The target was the HigA-family addiction module antidote protein from Corynebacterium.

Target sequence: MLNSLTTTDFIDPVHPGEVLRLEFLDGFELSGQALAEAIHVPAEVVDDLVKERRGLDADLAIRLARFFSTTEAFWMNLQSNYDLRVGRKVLGDSINDIAPLESA

Starting minibinder sequence: NKKKERREDMRILIEEEIEEARKEMEELKKSGGEEREELRKELRKELKDIKILIRLGELEDMDPEDLKEFKKAAEEIEKALQ

Predicted complex (target, then binder):
Amino acid sequence: MLNSLTTTDFIDPVHPGEVLRLEFLDGFELSGQALAEAIHVPAEVVDDLVKERRGLDADLAIRLARFFSTTEAFWMNLQSNYDLRVGRKVLGDSINDIAPLESA
Amino acid sequence: NKKKERREDMRILIEEEIEEARKEMEELKKSGGEEREELRKELRKELKDIKILIRLGELEDMDPEDLKEFKKAAEEIEKALQ
């Protein structure tokens, strides 16, 4: 069999762009273009984020938090959880090759 | 299974926000003056964050018992702001 039926598919965790699209753009009937103008970023930055082609950095988190009156941590935590989920999937069982520090 | 993992992600996010809000509620009890007003502003933002995350959990068909507990926590935070 050329492709194993036991191959684990990568499970797409919640991306910050999905949250932005569903809860903010759709929720307020706000276009990505209008958002980009309001937070002073190029339209393609918002488009790439909504389409999950890029992550959310601190600059965007600060701008989005200001505009939508969320905490900055709200956005950074979404990204952090996404990154950790992806990272754990990539590492898999290999993380067990690292022994915890005995005094820690 | 994919949706189960997404539900777990949302549960973790909600729990983390609630825990942070509870720490700020304890600091609010000890605060006064300008510090108290800044803590109240931050706690209002955290309450909004929690309500958004709960709605996302509902869209992911999160366990109703978990949602009930999270909504109760949001009510407690809201009362602390009154």
């Amino acid at each position: 069999m050329l492709n194993s039926l036991t191959t684990t598919d990568f499970i797409d965790p919640v991306h910050p762009g999905e949250v932005l699209r569903l809860e903010f753009l759709d929720g307020f009937e706000l276009s990505g273009q209008a958002l980009a103008e309001a937070i002073h970023v190029p339209a393609e930055v918002v488009d790439d984020l909504v389409k999950e082609r890029r992550g959310l950095d601190a600059d965007l988190a600060i701008r989005l938090a200001r505009f939508f009156s969320t905490t900055e941590a709200f956005w950074m935590n979404l990204q952090s959880n996404y990154d950790l989920r992806v990272g754990r999937k990539v590492l898999g069982d290999s993380i067990n090759d690292i022994a915890p520090l005995e005094s820690a | 299974n994919k949706k189960k993992e997404r539900r777990e992600d949302m549960r973790i996010l909600i729990e983390e926000e609630i825990e942070e809000a509870r720490k700020e509620m304890e600091e609010l009890k000890k605060s006064g003056g300008e510090e108290r007003e800044e803590l109240r502003k931050e706690l209002r933002k955290e309450l909004k964050d929690i309500k958004i995350l709960i709605r996302l959990g509902e869209l992911e068909d999160m366990d109703p018992e978990d949602l009930k507990e999270f909504k109760k926590a949001a009510e407690e935070i809201e009362k602390a702001l009154q």

All structures and binding changes described here were computed, and none was checked by experiment.

## Mutant 1: R55Y

When R55Y was applied to the starting design, predicted binding fell sharply. Arg55, on the binder's second helix, had lain against target Glu23 and formed a salt bridge with it. Tyrosine has no positive charge to offer that carboxylate, which may explain the loss, although the mutant could not be placed reliably on the target. The starting design remained the current lead.

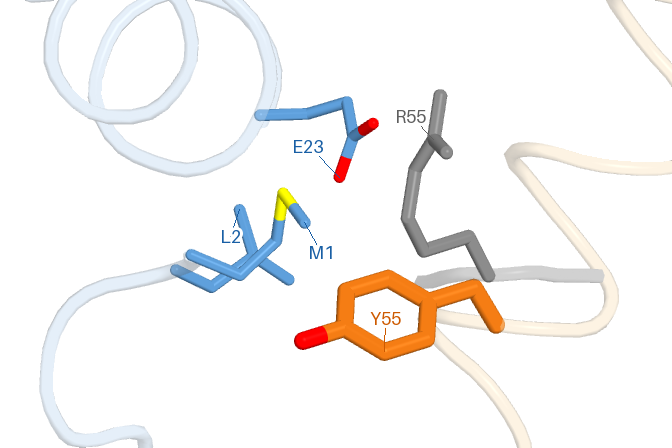
R55Y near target Glu23, with the old side chain in gray, the new one in orange and target residues in blue. Throughout, dashed lines are the polar contacts of just the one model drawn; the text goes by what most predictions agree on, which may be fewer bonds.

## Mutant 2: R6I/D49F

In silico, the affinity of R6I/D49F dropped far below that of the current lead, and the pair was discarded. On the binder's first helix, Arg6 had touched target Val14 and paired with Glu18. On the second, Asp49 had hydrogen-bonded to the backbone and side chain of target Thr71. Hydrophobic replacements cannot make these polar interactions, but with no trustworthy model of the complex, the blame could not be divided.

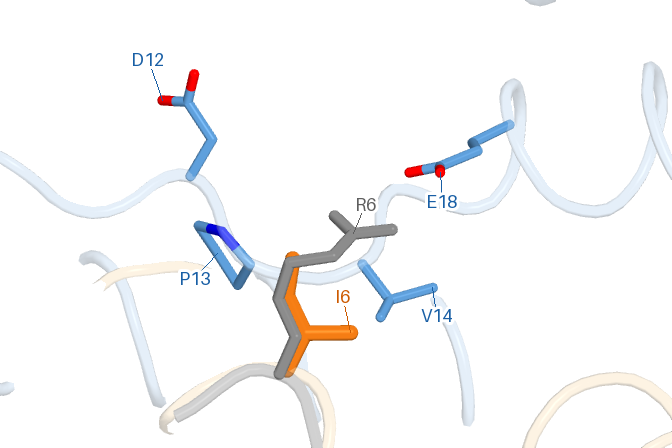
R6I superimposed on the earlier pose, beside target Asp12, Pro13, Val14 and Glu18.

## Mutant 3: R6V

R6V was predicted to make a much looser binder and was not kept. Changing Arg6 alone was enough to leave the binding mode uncertain. Valine might still offer a nonpolar surface to target Val14, but it is short and uncharged, so the site probably depended on arginine's reach and its salt bridge to target Glu18.

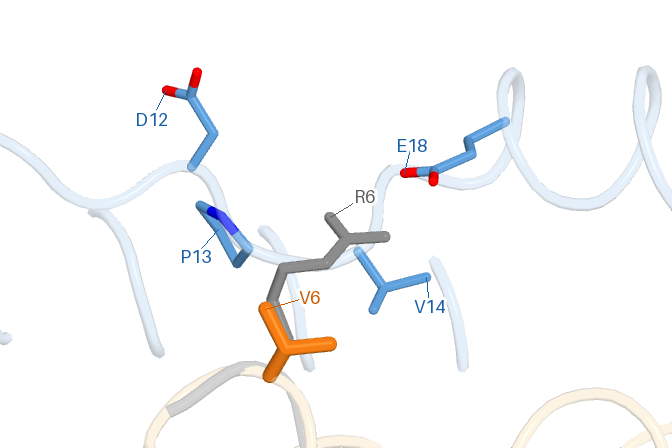
R6V overlaid on the earlier pose, with target Asp12, Pro13, Val14 and Glu18.

## Mutant 4: D9Q

With D9Q in place, computed binding rose substantially. Binder Asp9, on the first helix, had engaged only target Arg85, through a salt bridge and side-chain contact. Glutamine gave up the charge pair but stayed against Arg85, reached target Pro13, Val14 and Asn81, and hydrogen-bonded to Asn81 and the Val14 backbone. Its extra methylene and an amide that both donates and accepts hydrogen bonds apparently suited this spot better than a short carboxylate. This mutant became the current lead.

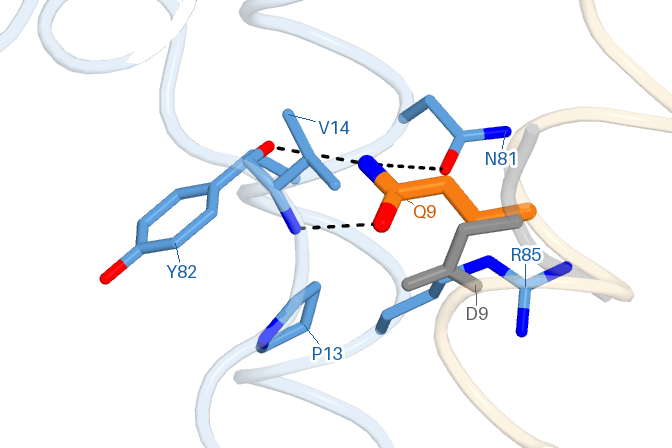
D9Q among target Pro13, Val14, Asn81, Tyr82 and Arg85.

## Mutant 5: K2G

The modelled affinity of K2G was on par with the current lead. Lys2, at the start of the binder's first helix, had rested against target Ile11, which glycine only grazed. That peripheral contact seemed to contribute little, and the lysine stayed.

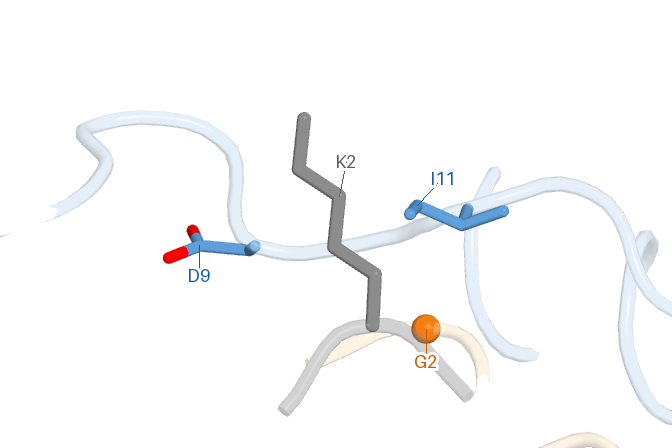
K2G beside target Asp9 and Ile11.

## Mutant 6: R6N/D49E

R6N/D49E was expected to bind far more loosely than the current lead and was set aside. In the lead, binder Arg6 lay along target Ile11, Pro13 and Val14, hydrogen-bonded to the Asp12 backbone and paired with Glu18. Asn6 touched target Arg85 instead. The binder shifted, and its Gln9 lost both the contact with target Pro13 and the bond to the Val14 backbone.

Binder Glu49 preserved the hydrogen bonds to target Thr71. Together with R6V, that made the missing arginine the likelier cause, and new interactions with target Arg88 evidently did not compensate.

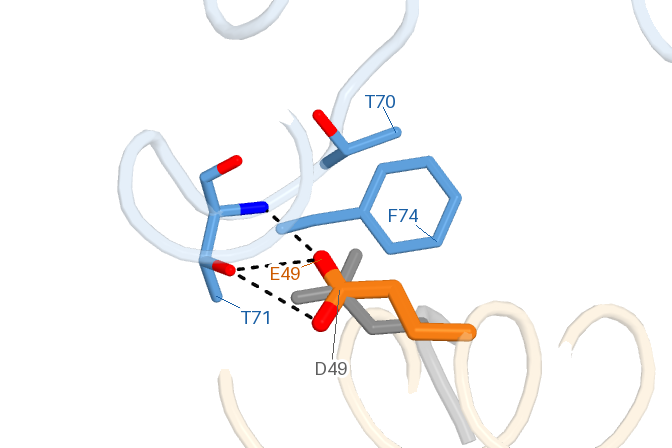
The D49E substitution with target Thr70, Thr71 and Phe74.

## Mutant 7: K48F/L59R

Introducing K48F/L59R raised predicted binding, and this mutant became the current lead, with D9Q retained. Both positions sit on the binder's second helix. Lys48 had hydrogen-bonded to the backbone of target Phe68, whereas phenylalanine settled against target Phe24 and Thr70. Binder Leu59 had hardly reached target Glu23, whereas arginine formed a salt bridge with it and leaned on Leu22. An aromatic ring beside a nonpolar patch and a cation beside an acid were both plausible gains, but neither was tested alone.

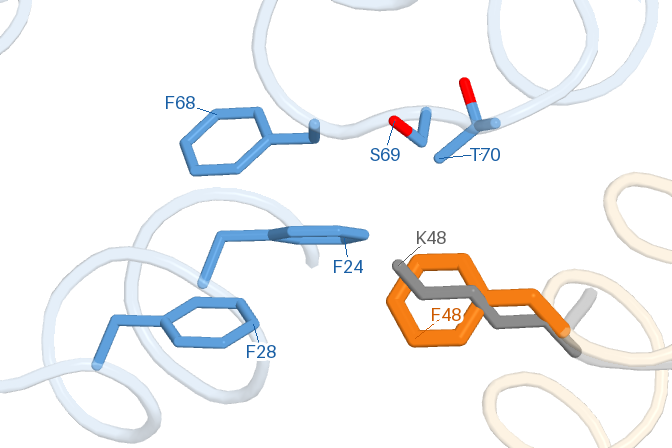
K48F among target Phe24, Phe28, Phe68, Ser69 and Thr70.

## Mutant 8: D49E

On its own, D49E had about the same computed affinity as the current lead and was not adopted. Like aspartate, glutamate touched target Thr70, Thr71 and Phe74 and hydrogen-bonded to the Thr71 backbone and side chain, although some packing changed elsewhere. The site appeared to accept a carboxylate of either length, which further implicated R6N in the earlier double mutant.

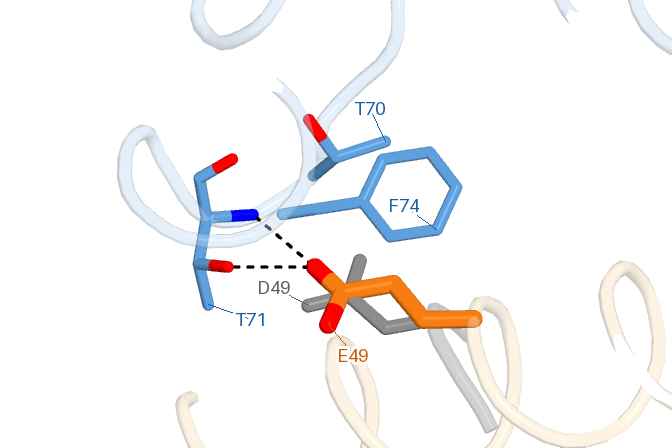
D49E next to target Thr70, Thr71 and Phe74.

## Mutant 9: I12M

I12M was predicted to make the binder neither tighter nor looser. Ile12, on the first helix, only skimmed target Asn81 and Arg85, and methionine did the same. Exchanging one hydrophobic side chain for another presumably offered these polar neighbours nothing new, and the current lead was unchanged.

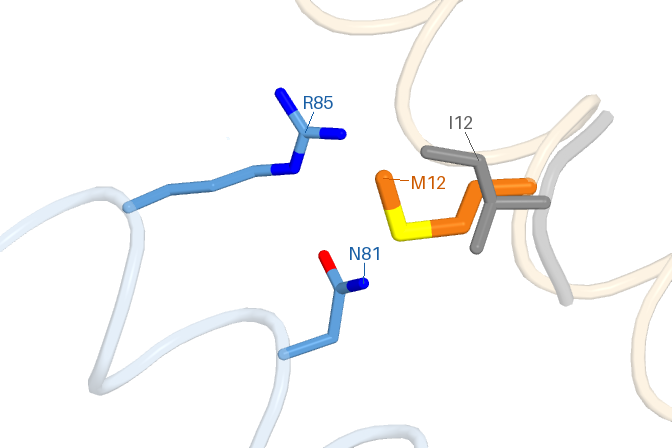
I12M facing target Asn81 and Arg85.

## Mutant 10: L13V/E17L

When L13V/E17L was applied, modelled binding went down, so neither substitution was kept. On the binder's first helix, Leu13 had contacted target Asn77, while valine met Asn81 instead. Binder Leu17 gained a contact with target Phe74, which Glu17 had only brushed, but binder Gln9 no longer nestled against target Asn81. The shorter, beta-branched valine may have fitted the helix and its surroundings less well, though removing the glutamate could also have mattered.

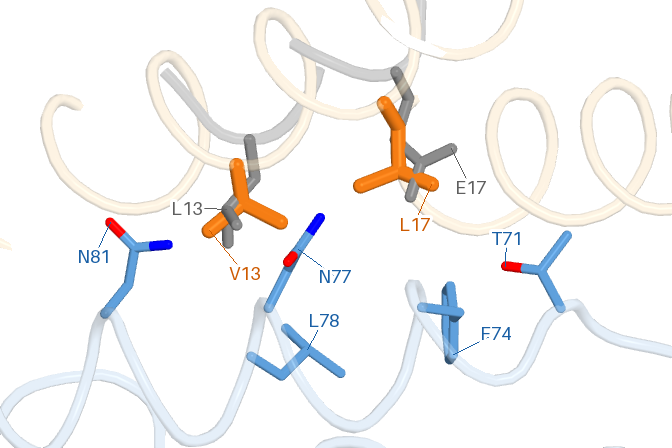
L13V/E17L with target Thr71, Phe74, Asn77, Leu78 and Asn81.

## Mutant 11: I52Y/R59E

In silico, the affinity of I52Y/R59E declined steeply, and the current lead stood. Binder Ile52 had sat among target Glu23, Phe24 and Phe74, where tyrosine may have been too bulky. R59E replaced a salt-bridge partner of target Glu23 with a like charge. Either could have been damaging, and since no dependable bound arrangement emerged, both explanations remained inferences.

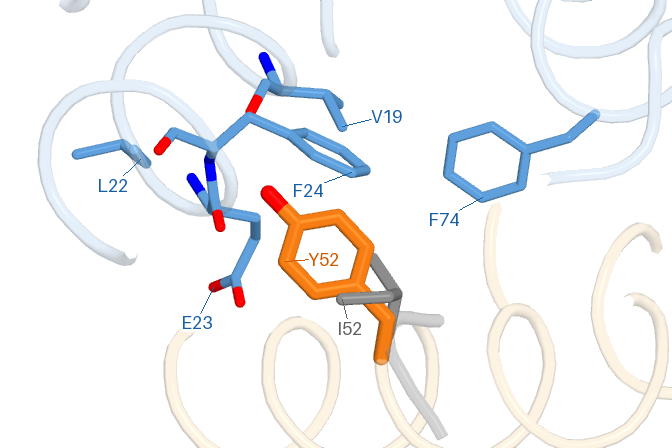
I52Y placed on the earlier pose, among target Val19, Leu22, Glu23, Phe24 and Phe74.

## Mutant 12: R6L/L13V

R6L/L13V came out as a far looser binder in the predictions and was rejected. Its position on the target was unresolved. Leucine could not reproduce the bonds from binder Arg6 to target Glu18 and the Asp12 backbone, and the result matched the earlier mutants lacking that arginine. Shortening binder Leu13, which had touched target Asn77, may have added to the cost.

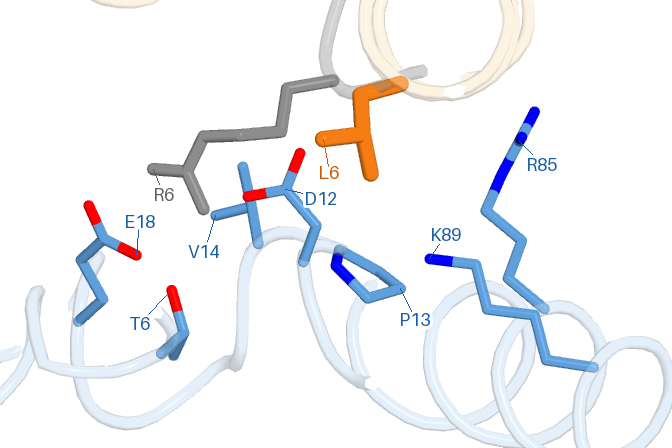
R6L superimposed on the earlier pose, with target residues including Asp12, Pro13, Val14 and Glu18.

## Mutant 13: K2R

With K2R, predicted binding stayed flat. In the current lead, binder Lys2 made only glancing contact with target Asp9 and Asp12, while arginine lay against target Ile11. As with glycine, the Ile11 contact seemed to count for little, and lysine was retained.

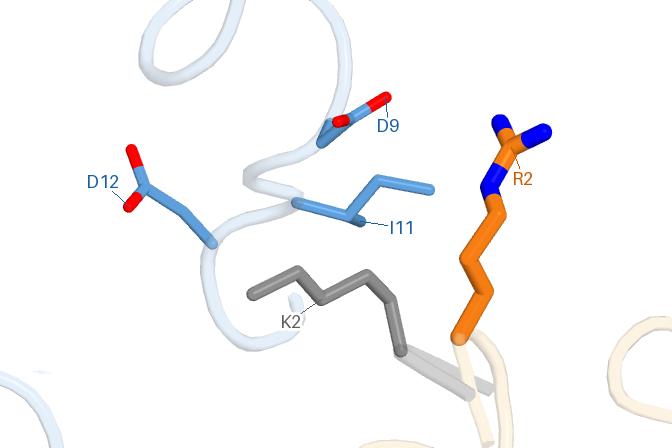
K2R near target Asp9, Ile11 and Asp12.

## Mutant 14: R59K

The computed affinity of R59K roughly matched that of the current lead, which kept its arginine. Lysine preserved the salt bridge to target Glu23 but lost the contact with target Leu22. This suggested that whatever binder position 59 contributed came mainly from its positive charge.

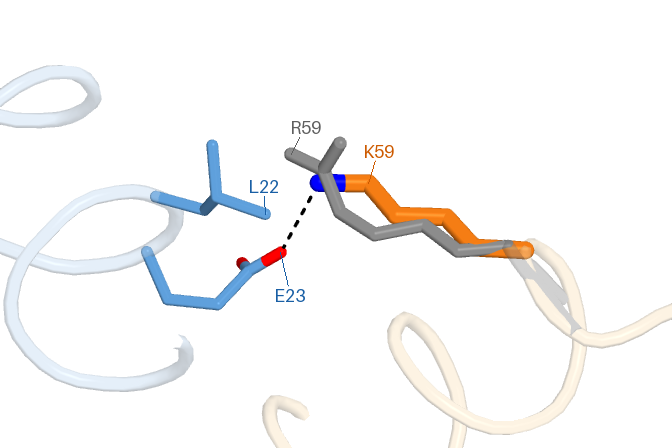
R59K beside target Leu22 and Glu23.

## Mutant 15: I12E/L56M

I12E/L56M was predicted to give a tighter binder, and both substitutions joined the current lead. Where binder Ile12 had scarcely met the target, glutamate hydrogen-bonded to target Asn81 and formed a salt bridge with Arg85. Binder Gln9 lost its packing against Asn81 but kept the hydrogen bond. On the second helix, Met56 covered target Val19 and Glu23, as leucine had. The new polar contacts made Glu12 the more obvious explanation, but a better fit by methionine could not be excluded.

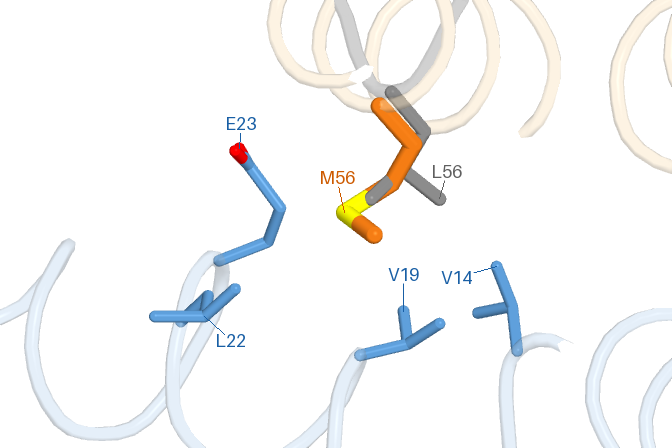
L56M with target Val14, Val19, Leu22 and Glu23.

## Mutant 16: E5K/E42D

Applying E5K/E42D left modelled binding about level, and the pair was not carried forward. Glu5, on the binder's first helix, had formed a salt bridge with target Lys89, whereas lysine merely brushed target Arg85. On the second helix, shortening Glu42 removed a marginal contact with target Thr71. The lost salt bridge was apparently dispensable, as charge pairs exposed to water often are.

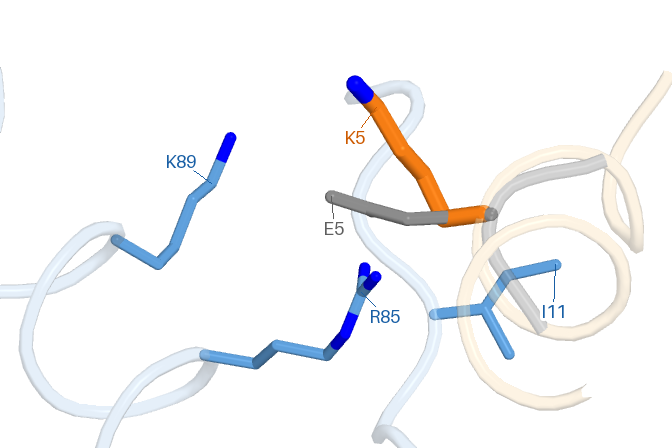
E5K near target Ile11, Arg85 and Lys89.

## Mutant 17: Q9I

In silico, the affinity of Q9I declined relative to the current lead, so glutamine stayed. Isoleucine still touched target Val14 and Arg85 but lost Pro13 and the hydrogen bonds to Asn81 and the Val14 backbone. Nearby, binder Met10 came away from target Val14, and binder Glu12 lost its bond to target Asn81. Gains elsewhere, including a salt bridge from binder Arg6 to target Asp12, did not make up the difference. The amide of Gln9 therefore seemed to supply something that nonpolar bulk could not.

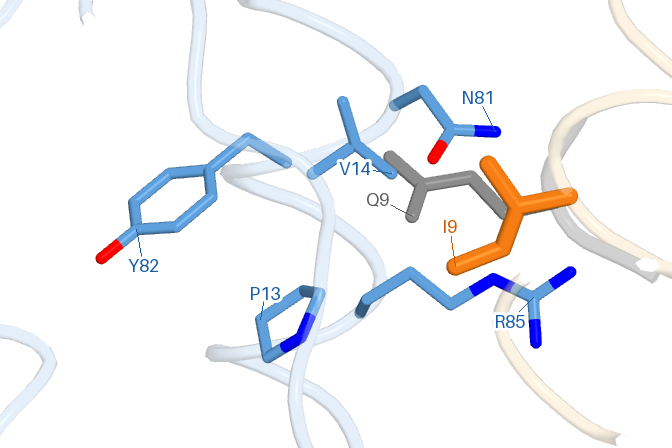
Q9I among target Pro13, Val14, Asn81, Tyr82 and Arg85.

## The final design

The best design overall was mutant 15, carrying D9Q/I12E/K48F/L56M/L59R. It was predicted to bind far better than the starting design, and its interface was modelled with confidence.

Final sequence: NKKKERREQMRELIEEEIEEARKEMEELKKSGGEEREELRKELRKELFDIKILIRMGEREDMDPEDLKEFKKAAEEIEKALQ

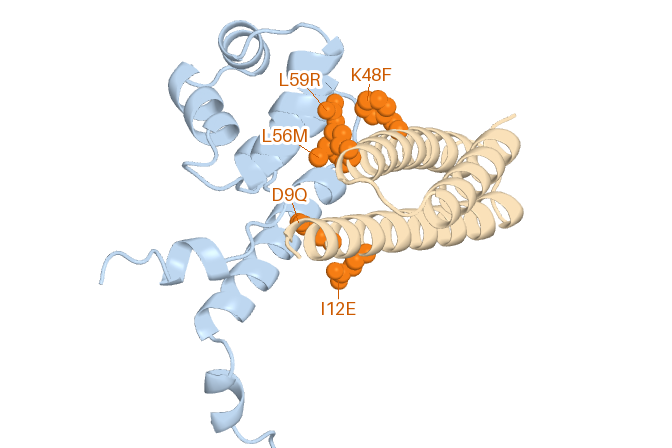
The whole final complex, with the target in pale blue, the binder in pale orange and the side chains that differ from the start as orange spheres.

## What this target wants from a binder

On the binder's first helix, the predictions favored long polar side chains with specific partners. The clearest cases were Arg6, reaching target Glu18 and the Asp12 backbone, and Gln9, linking target Asn81 to the Val14 backbone. Glutamate at binder position 12, facing target Asn81 and Arg85, was also favored, though tested only together with Met56.

On the second helix, they favored a nonpolar centre flanked by charges. Binder Phe48, Ile52, Leu53 and Met56 together covered target Val19, Phe24, Phe28 and Phe74. Either aspartate or glutamate at binder position 49 satisfied target Thr71, while binder Arg55 and either arginine or lysine at 59 paired with target Glu23. Phe48 and Arg59 arrived together, so their shares of the gain remained unknown.

The predictions argued most directly against replacing binder Arg6, exchanging Arg55 for tyrosine, or using aspartate or isoleucine at position 9. Valine at 13, leucine at 17, phenylalanine at 49, tyrosine at 52 and glutamate at 59 were also disfavored, but only within double mutants. The substitutions tried at binder positions 2, 5 and 42 made little predicted difference.